The target is a lipocalin-like domain-containing protein from Cytophagales.

Target sequence: MKAILQKTTRCWLPLGAALLLGTAARAQVLPGLVGQWEAYEIGFTVSETVPDSVRERLNDPQTADLNHGIAEGTAQLRVEFRADGGYRFTVMRGEEVVQNEIGSYSVSKNRLQASSPTSRNGSSFDGHQIRKLSRRVLVLAFPVGEDMPGVEEEIEYRRVK

Starting minibinder: MEYHIYEDGKLVKIFYADDVTDEEIDKYLLEKGVKYYMMEVRDKNGNLVRIFNRYVLDYRKRR

In silico complex, binder last:
């Protein structure tokens, strides 16, 4: 979520993965991914010992505000992955639609490859790793940045339909 | 697993994950006057596994 709602500087990496025109021959749609999902929780997962300076940088009020909105129902993040390889991502704050992103996706080795003509800074889902996928739960993860190795932002979604 | 709760970098409370719900955490923190916290999730060996950032939900305003 932090990369989705942060300023566009982190979205540069998804644009770099837009080499995906060459991947159309290997495009895959996971049947279990198809459907509509709503964000439930945003956190950071850690695979290394992190210094105190990194821990302090992960103390992020924007993520906390979004988690609060999700928990109390005043923020809604929904993504629909379609069987035809299209997706739609909407973010609402109260009744206001603050993001409405349409694009295309494919999956290779549990990694999303995505592009969006409606997103100025590329797809919000490009390069995300599918960490977990069951009937009810989808977990997407992506690296926070090269300066925080072993730290990923992890977004848990629950199926709506 | 253990939940280590920090307010402004100061440890406020450690919960044992098997013994507590999110609502009980929010209730405790609300009564302590905590509004914003960072939760560290640590495994039984003390290794940091996850970090969450949350504002305390006011259980008195939930229906």
């Amino acid at each position: 979520m932090k990369a989705i709602l942060q300023k566009t500087t982190r979205c540069w990496l998804p644009l770099g993965a837009a080499l995906l025109l060459g991947t159309a021959a290997r495009a895959q749609v996971l049947p279990g991914l198809v459907g509509q999902w709503e964000a439930y929780e945003i956190g950071f997962t850690v695979s290394e010992t992190v210094p105190d300076s990194v821990r302090e940088r992960l103390n992020d009020p924007q993520t906390a505000d979004l988690n609060h909105g999700i928990a109390e129902g005043t923020a809604q993040l929904r993504v629909e992955f379609r069987a035809d390889g299209g997706y739609r991502f909407t973010v609402m704050r109260g009744e206001e639609v603050v993001q409405n992103e349409i694009g295309s996706y494919s999956v290779s080795k549990n990694r999303l490859q995505a592009s969006s003509p409606t997103s100025r800074n590329g797809s919000s889902f490009d390069g995300h790793q599918i960490r977990k996928l069951s009937r009810r739960v989808l977990v997407l993860a992506f690296p926070v940045g090269e300066d925080m190795p072993g730290v990923e932002e992890e977004i848990e979604y629950r199926r709506v339909k | 697993m253990e939940y280590h709760i920090y307010e402004d970098g100061k440890l406020v409370k450690i919960f044992y994950a098997d013994d507590v719900t999110d609502e009980e955490i929010d209730k405790y923190l609300l009564e302590k006057g905590v509004k914003y916290y960072m939760m560290e999730v640590r495994d039984k060996n003390g290794n940091l596994v996850r970090i969450f950032n949350r504002y305390v939900l006011d259980y008195r305003k939930r229906r």

Every structure and binding outcome here is a computed prediction, and nothing has been measured.

Problem: What does Phe52Arg/Asn53Gln do to the starting binder?

Solution: The pair is predicted to be harmful, so the start remains the incumbent, the best design so far. On the binder's fourth strand, Phe52 lies against target Glu41 and Gly43, while Asn53 hydrogen-bonds to the backbone of target Leu58 and Asp60. The mutant cannot be placed reliably on the target, and this step cannot separate the two mutations.

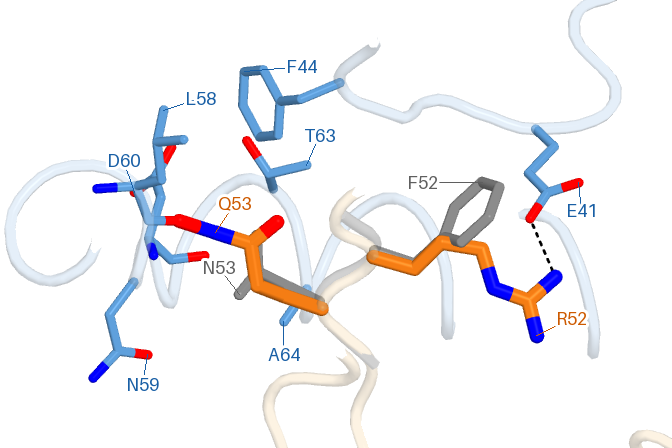
Phe52Arg/Asn53Gln near target Glu41, Leu58 and Asp60, with old side chains gray, new ones orange and target residues blue. The close-ups each come from a single predicted structure, whose polar contacts are dashed; the text goes by what most predictions agree on, which may be fewer bonds.

Problem: How does Tyr36His, on the binder's third strand, fare?

Solution: It is predicted to be helpful and joins the incumbent. Tyr36 hydrogen-bonds to target Asn59 and rests against Pro61 and Ala64, whereas histidine holds no steady contact. Binder Asn53 gains a contact with target Thr63, but the contacts do not clearly explain the improvement.

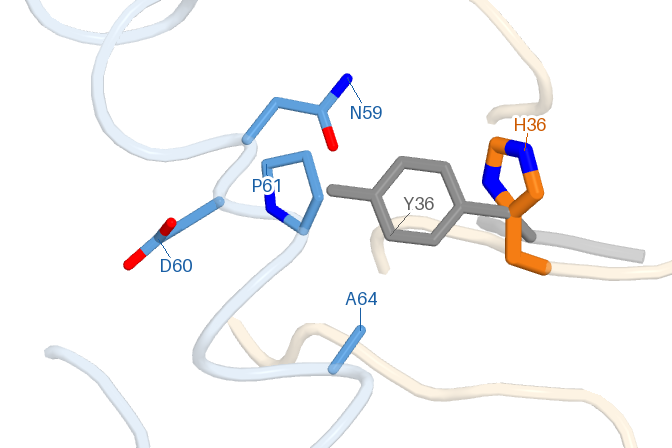
Tyr36His beside target Asn59, Pro61 and Ala64.

Problem: What happens with Asn53Leu?

Solution: The modelled interaction gets much weaker, and Asn53 stays. No dependable binding arrangement emerges. Leucine is close to asparagine in size but has no side-chain amide, so losing the hydrogen bonds to the target backbone is a likely cause.

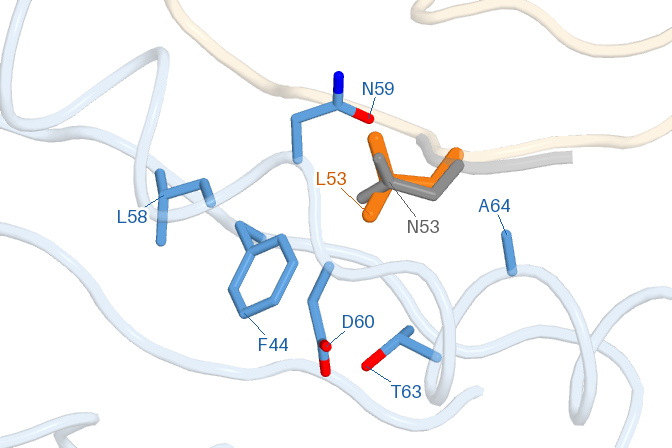
Asn53Leu among target Leu58, Asn59, Asp60 and Thr63.

Problem: What comes of removing the neighboring side chain with Arg54Gly?

Solution: The mutation is predicted to stabilize the complex and is kept. Arg54 forms a salt bridge with target Glu41, while glycine only brushes target Ala64. Binder Arg50 now pairs with Glu41 and leaves target Thr45, and binder Phe52 trades target Gly43 for Asn67. Arg54 may be dispensable because another arginine can take over its partner.

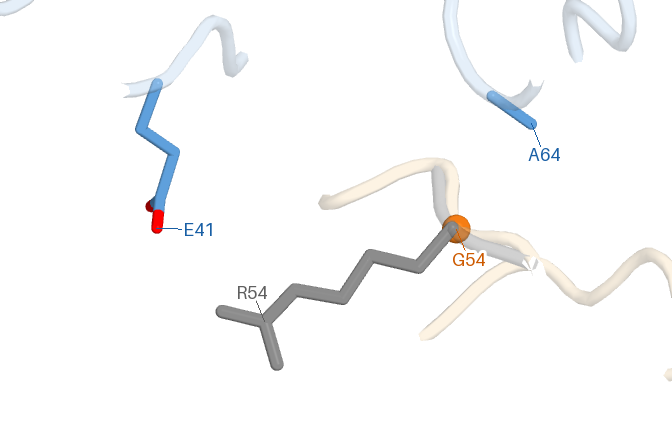
Arg54Gly with target Glu41 and Ala64.

Problem: How does the incumbent respond to Tyr16Asn/His36Arg?

Solution: It is predicted to bind more tightly, and both mutations carry forward. Where His36 only grazes target Pro61 and Ala64, the longer arginine lies against both and hydrogen-bonds to target Asn59. Position 16, on the binder's second strand, has no lasting target contact before or after. The visible change is thus at position 36, though neither mutation is tested alone.

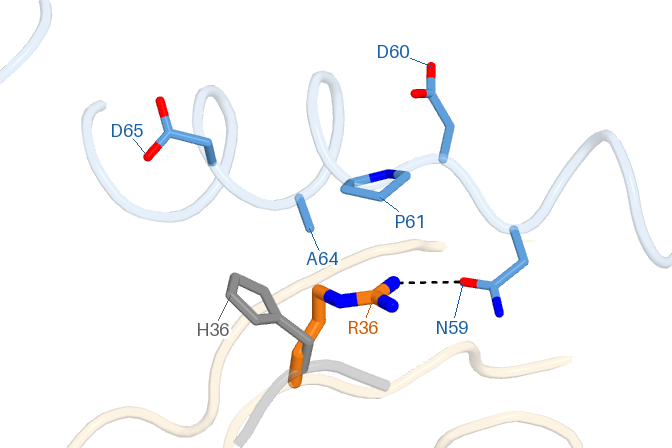
His36Arg beside target Asn59, Pro61 and Ala64.

Problem: What does exchanging positive side chains through Arg50Lys do?

Solution: The swap is predicted to be tolerated, with no clear gain, so Arg50 stays. Arginine's broad charged tip bridges target Glu41 and Glu154. Lysine keeps only the Glu41 salt bridge, which appears to suffice.

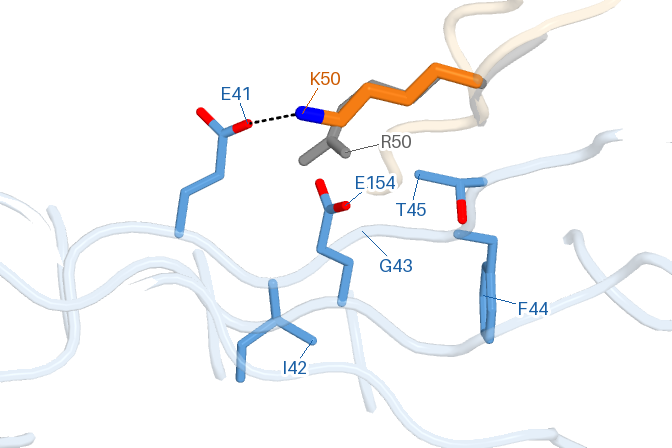
Arg50Lys near target Glu41, Thr45 and Glu154.

Problem: And Arg50Thr, at the same position?

Solution: This is predicted to be very damaging and is dropped. Short, uncharged threonine loses the salt bridges, makes no steady target contact, and the binder shifts on the target. Together with the lysine result, this suggests that the position needs a positive charge with enough reach.

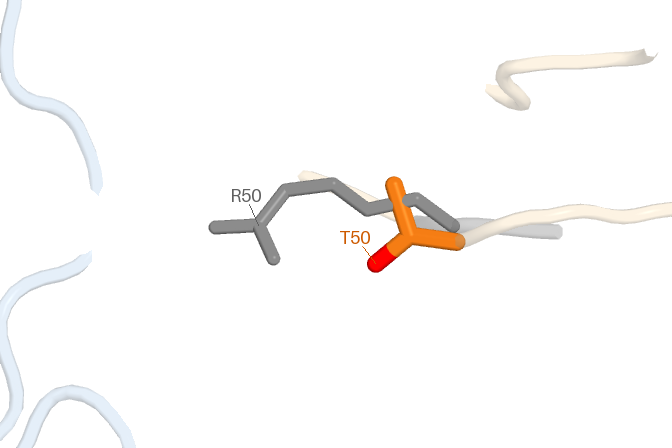
Arg50Thr, with the old binder overlaid on the new pose and no target residue close enough to draw.

Problem: What follows from the charge reversal Glu40Arg on the binder's third strand?

Solution: It is predicted to destabilize the complex severely, so Glu40 remains. The glutamate forms a salt bridge with target Arg55, whereas the mutant has no reliable placement. Arginine here probably turns an attraction into a repulsion.

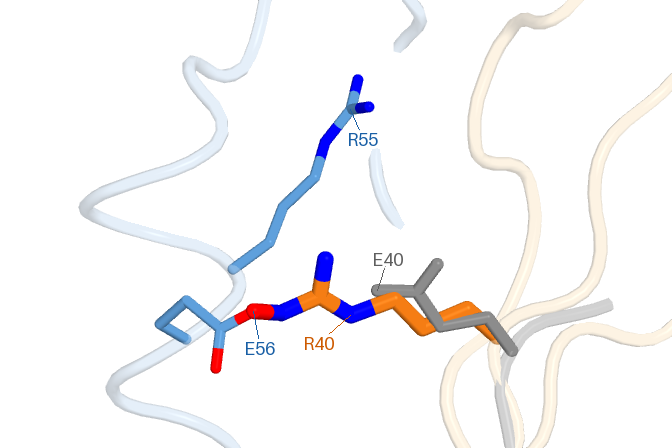
Glu40Arg near target Arg55 and Glu56.

Problem: How does Ile51Val/Tyr55Phe affect the fourth strand?

Solution: The pair is predicted to be harmless but no better, leaving the incumbent unchanged. Valine keeps isoleucine's backbone hydrogen bond with target Phe44 and its nonpolar contacts with Phe44 and Leu58. Phenylalanine covers target Ala64, Asp65 and His68 as tyrosine does, suggesting that the hydroxyl matters little. Elsewhere, target Arg55 gains a hydrogen bond with binder Tyr6 and loses contact with binder Leu48.

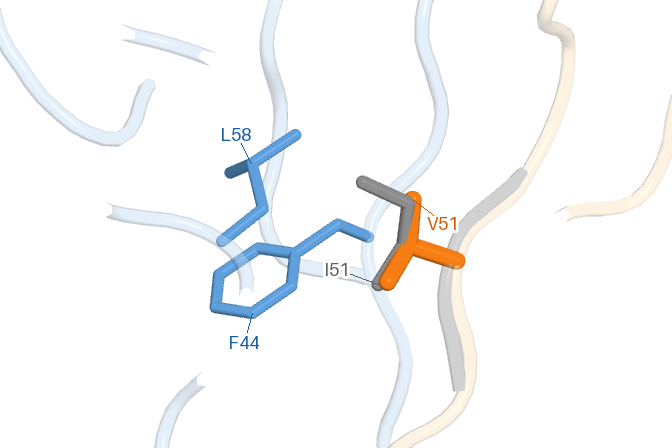
Ile51Val against target Phe44 and Leu58.

Problem: What does Phe52Arg do on its own?

Solution: The mutant is predicted to bind more weakly and is set aside. Phenylalanine rests against target Glu41 and Asn67. Arginine stays against Glu41 and adds a salt bridge to it, but loses Asn67. Since binder Arg50 already pairs with Glu41, another positive charge may be worth less than the ring's fit.

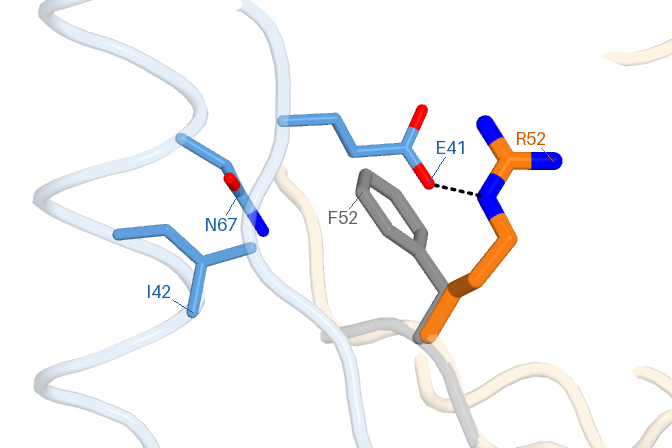
Phe52Arg with target Glu41, Ile42 and Asn67.

Problem: What about arginine one position along, in Asn53Arg?

Solution: The modelled interaction becomes far weaker, and the incumbent stands. Asn53 nestles among target Asn59, Asp60, Thr63 and Ala64, while the mutant yields no trustworthy complex. Arginine can donate hydrogen bonds, but is probably too long to reproduce asparagine's bonds to the target backbone.

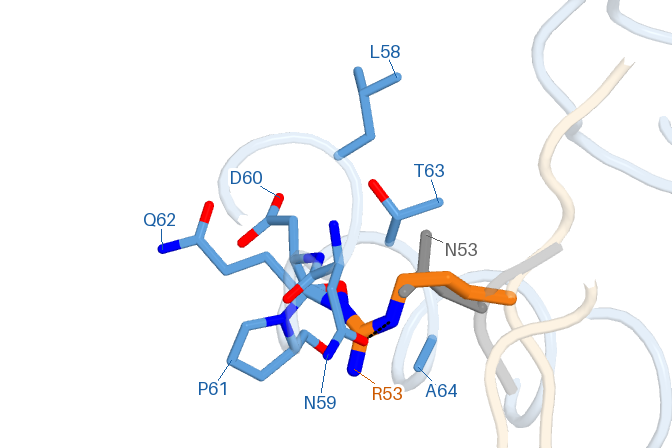
Asn53Arg along target Leu58 through Ala64.

Problem: How does the nonpolar exchange Met38Leu turn out?

Solution: It is predicted to be very harmful, so Met38 stays on the third strand. Both side chains touch target Asn59, and the differences lie elsewhere. Binder Leu48, Ile51 and Asn53 lose packing against target Arg55, Leu58 and Asp60, respectively, although binder Arg36 gains a hydrogen bond to the Asn59 backbone and binder Leu57 reaches target His68. Branched leucine may fit less easily than flexible methionine, disturbing its surroundings.

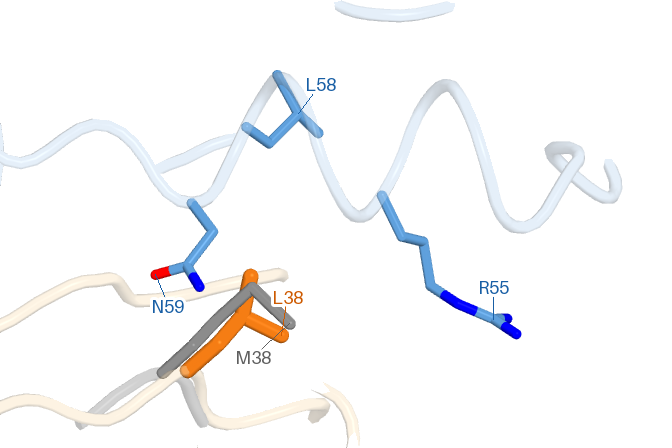
Met38Leu near target Arg55, Leu58 and Asn59.

Problem: What is the effect of Val49Gln/Ile51Met?

Solution: This design is predicted to bind much more weakly and is discarded. The backbone hydrogen bonds with target Val46 and Phe44 survive, and Met51 adds a contact with target Arg55. Despite other new contacts, binder Leu48 loses Arg55, and binder Asn53 loses packing against target Asp60 and Thr63. The resemblance to Met38Leu suggests a similarly disturbed fit, but neither mutation can be blamed individually.

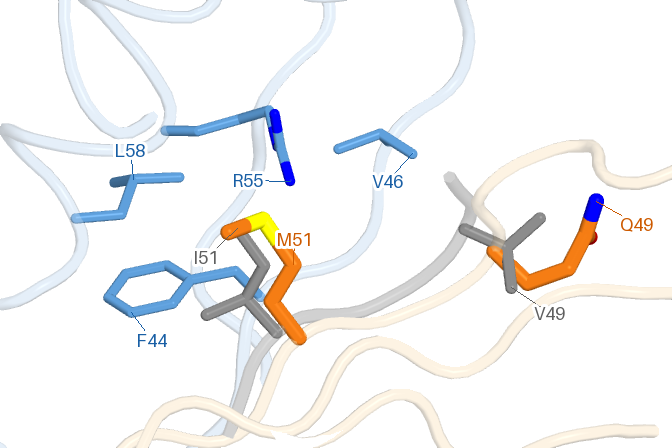
Val49Gln/Ile51Met with target Phe44, Val46, Arg55 and Leu58.

Problem: What does Lys61Glu do in the loop at the binder's end?

Solution: The modelled interaction is essentially unchanged, and Lys61 is retained. Neither side chain holds a steady target contact, which probably explains why the charge matters so little.

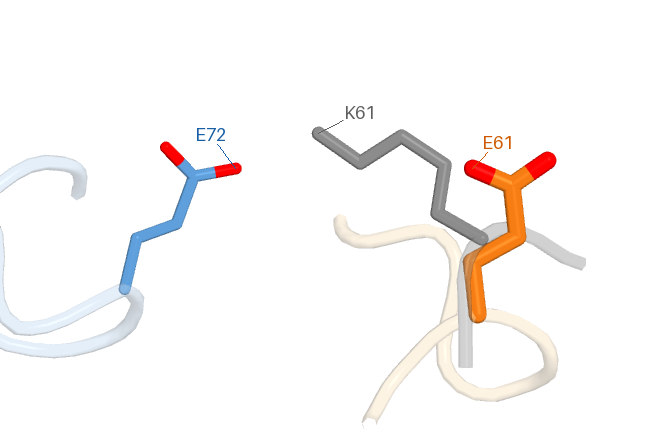
Lys61Glu with target Glu72.

Problem: How does Tyr6Phe/Asn53Leu compare with the incumbent?

Solution: The pair is predicted to be highly damaging and is not kept. Position 6, on the binder's first strand, only skims target Arg55 with either ring. Leu53 occupies asparagine's site, keeps the backbone bond to target Asn67 and even reaches target Phe44, but the hydrogen bonds to target Leu58 and Asp60 vanish. Given the earlier result for Asn53Leu alone, nonpolar contact seems a poor substitute for them.

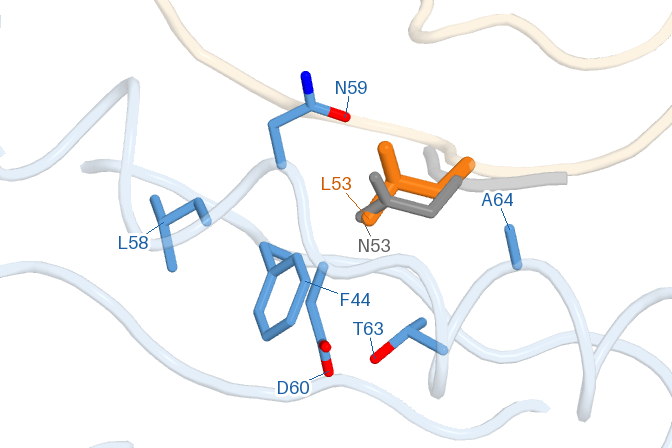
Asn53Leu among target Phe44, Leu58, Asp60 and Ala64.

Problem: What happens with Tyr6Lys/Arg42Leu?

Solution: The combination is predicted to be tolerated, without displacing the incumbent. Leu42 removes a positive charge near target Arg55 and makes no steady contact, while Lys6 puts a new positive charge near that same arginine. The effects may cancel, or both may be small.

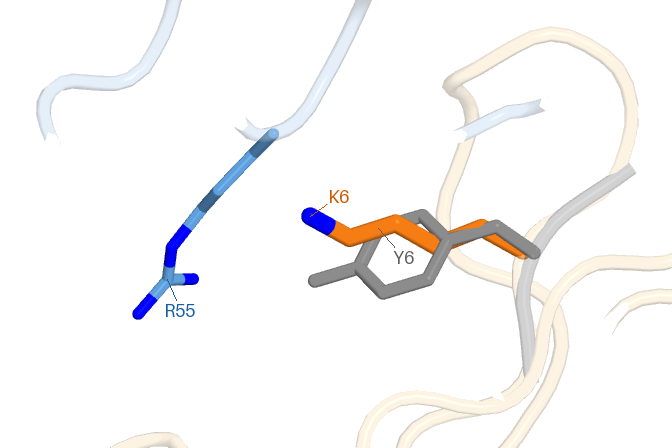
Tyr6Lys beside target Arg55.

The best design overall comes from the fifth step. It carries Tyr16Asn/Tyr36Arg/Arg54Gly relative to the start and is predicted to bind far more tightly.

Final sequence: MEYHIYEDGKLVKIFNADDVTDEEIDKYLLEKGVKRYMMEVRDKNGNLVRIFNGYVLDYRKRR

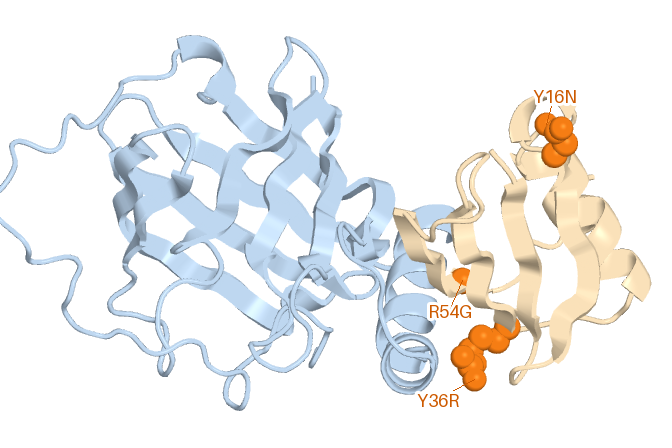
The final complex, with the target pale blue, the binder pale orange and side chains that differ from the start as orange spheres.

For this target, the predictions favor a binder strand that pairs with the backbone of target Val46 and Phe44 through positions 49 and 51. Along that strand, they favor a long positive side chain at 50 for target Glu41, isoleucine or valine at 51, phenylalanine over arginine at 52, glycine over arginine at 54, and an aromatic ring at 55 against the target helix. Asparagine at 53, whose amide bonds to the target backbone, outperforms every replacement tried.

On the binder's third strand, the predictions favor Glu40 opposite target Arg55 and flexible Met38 against target Asn59, with Arg36 alongside in the best design. They argue against leucine or arginine at 53, a short neutral residue at 50, a positive charge at 40, leucine at 38, and Gln49 combined with Met51, even where such changes add contacts.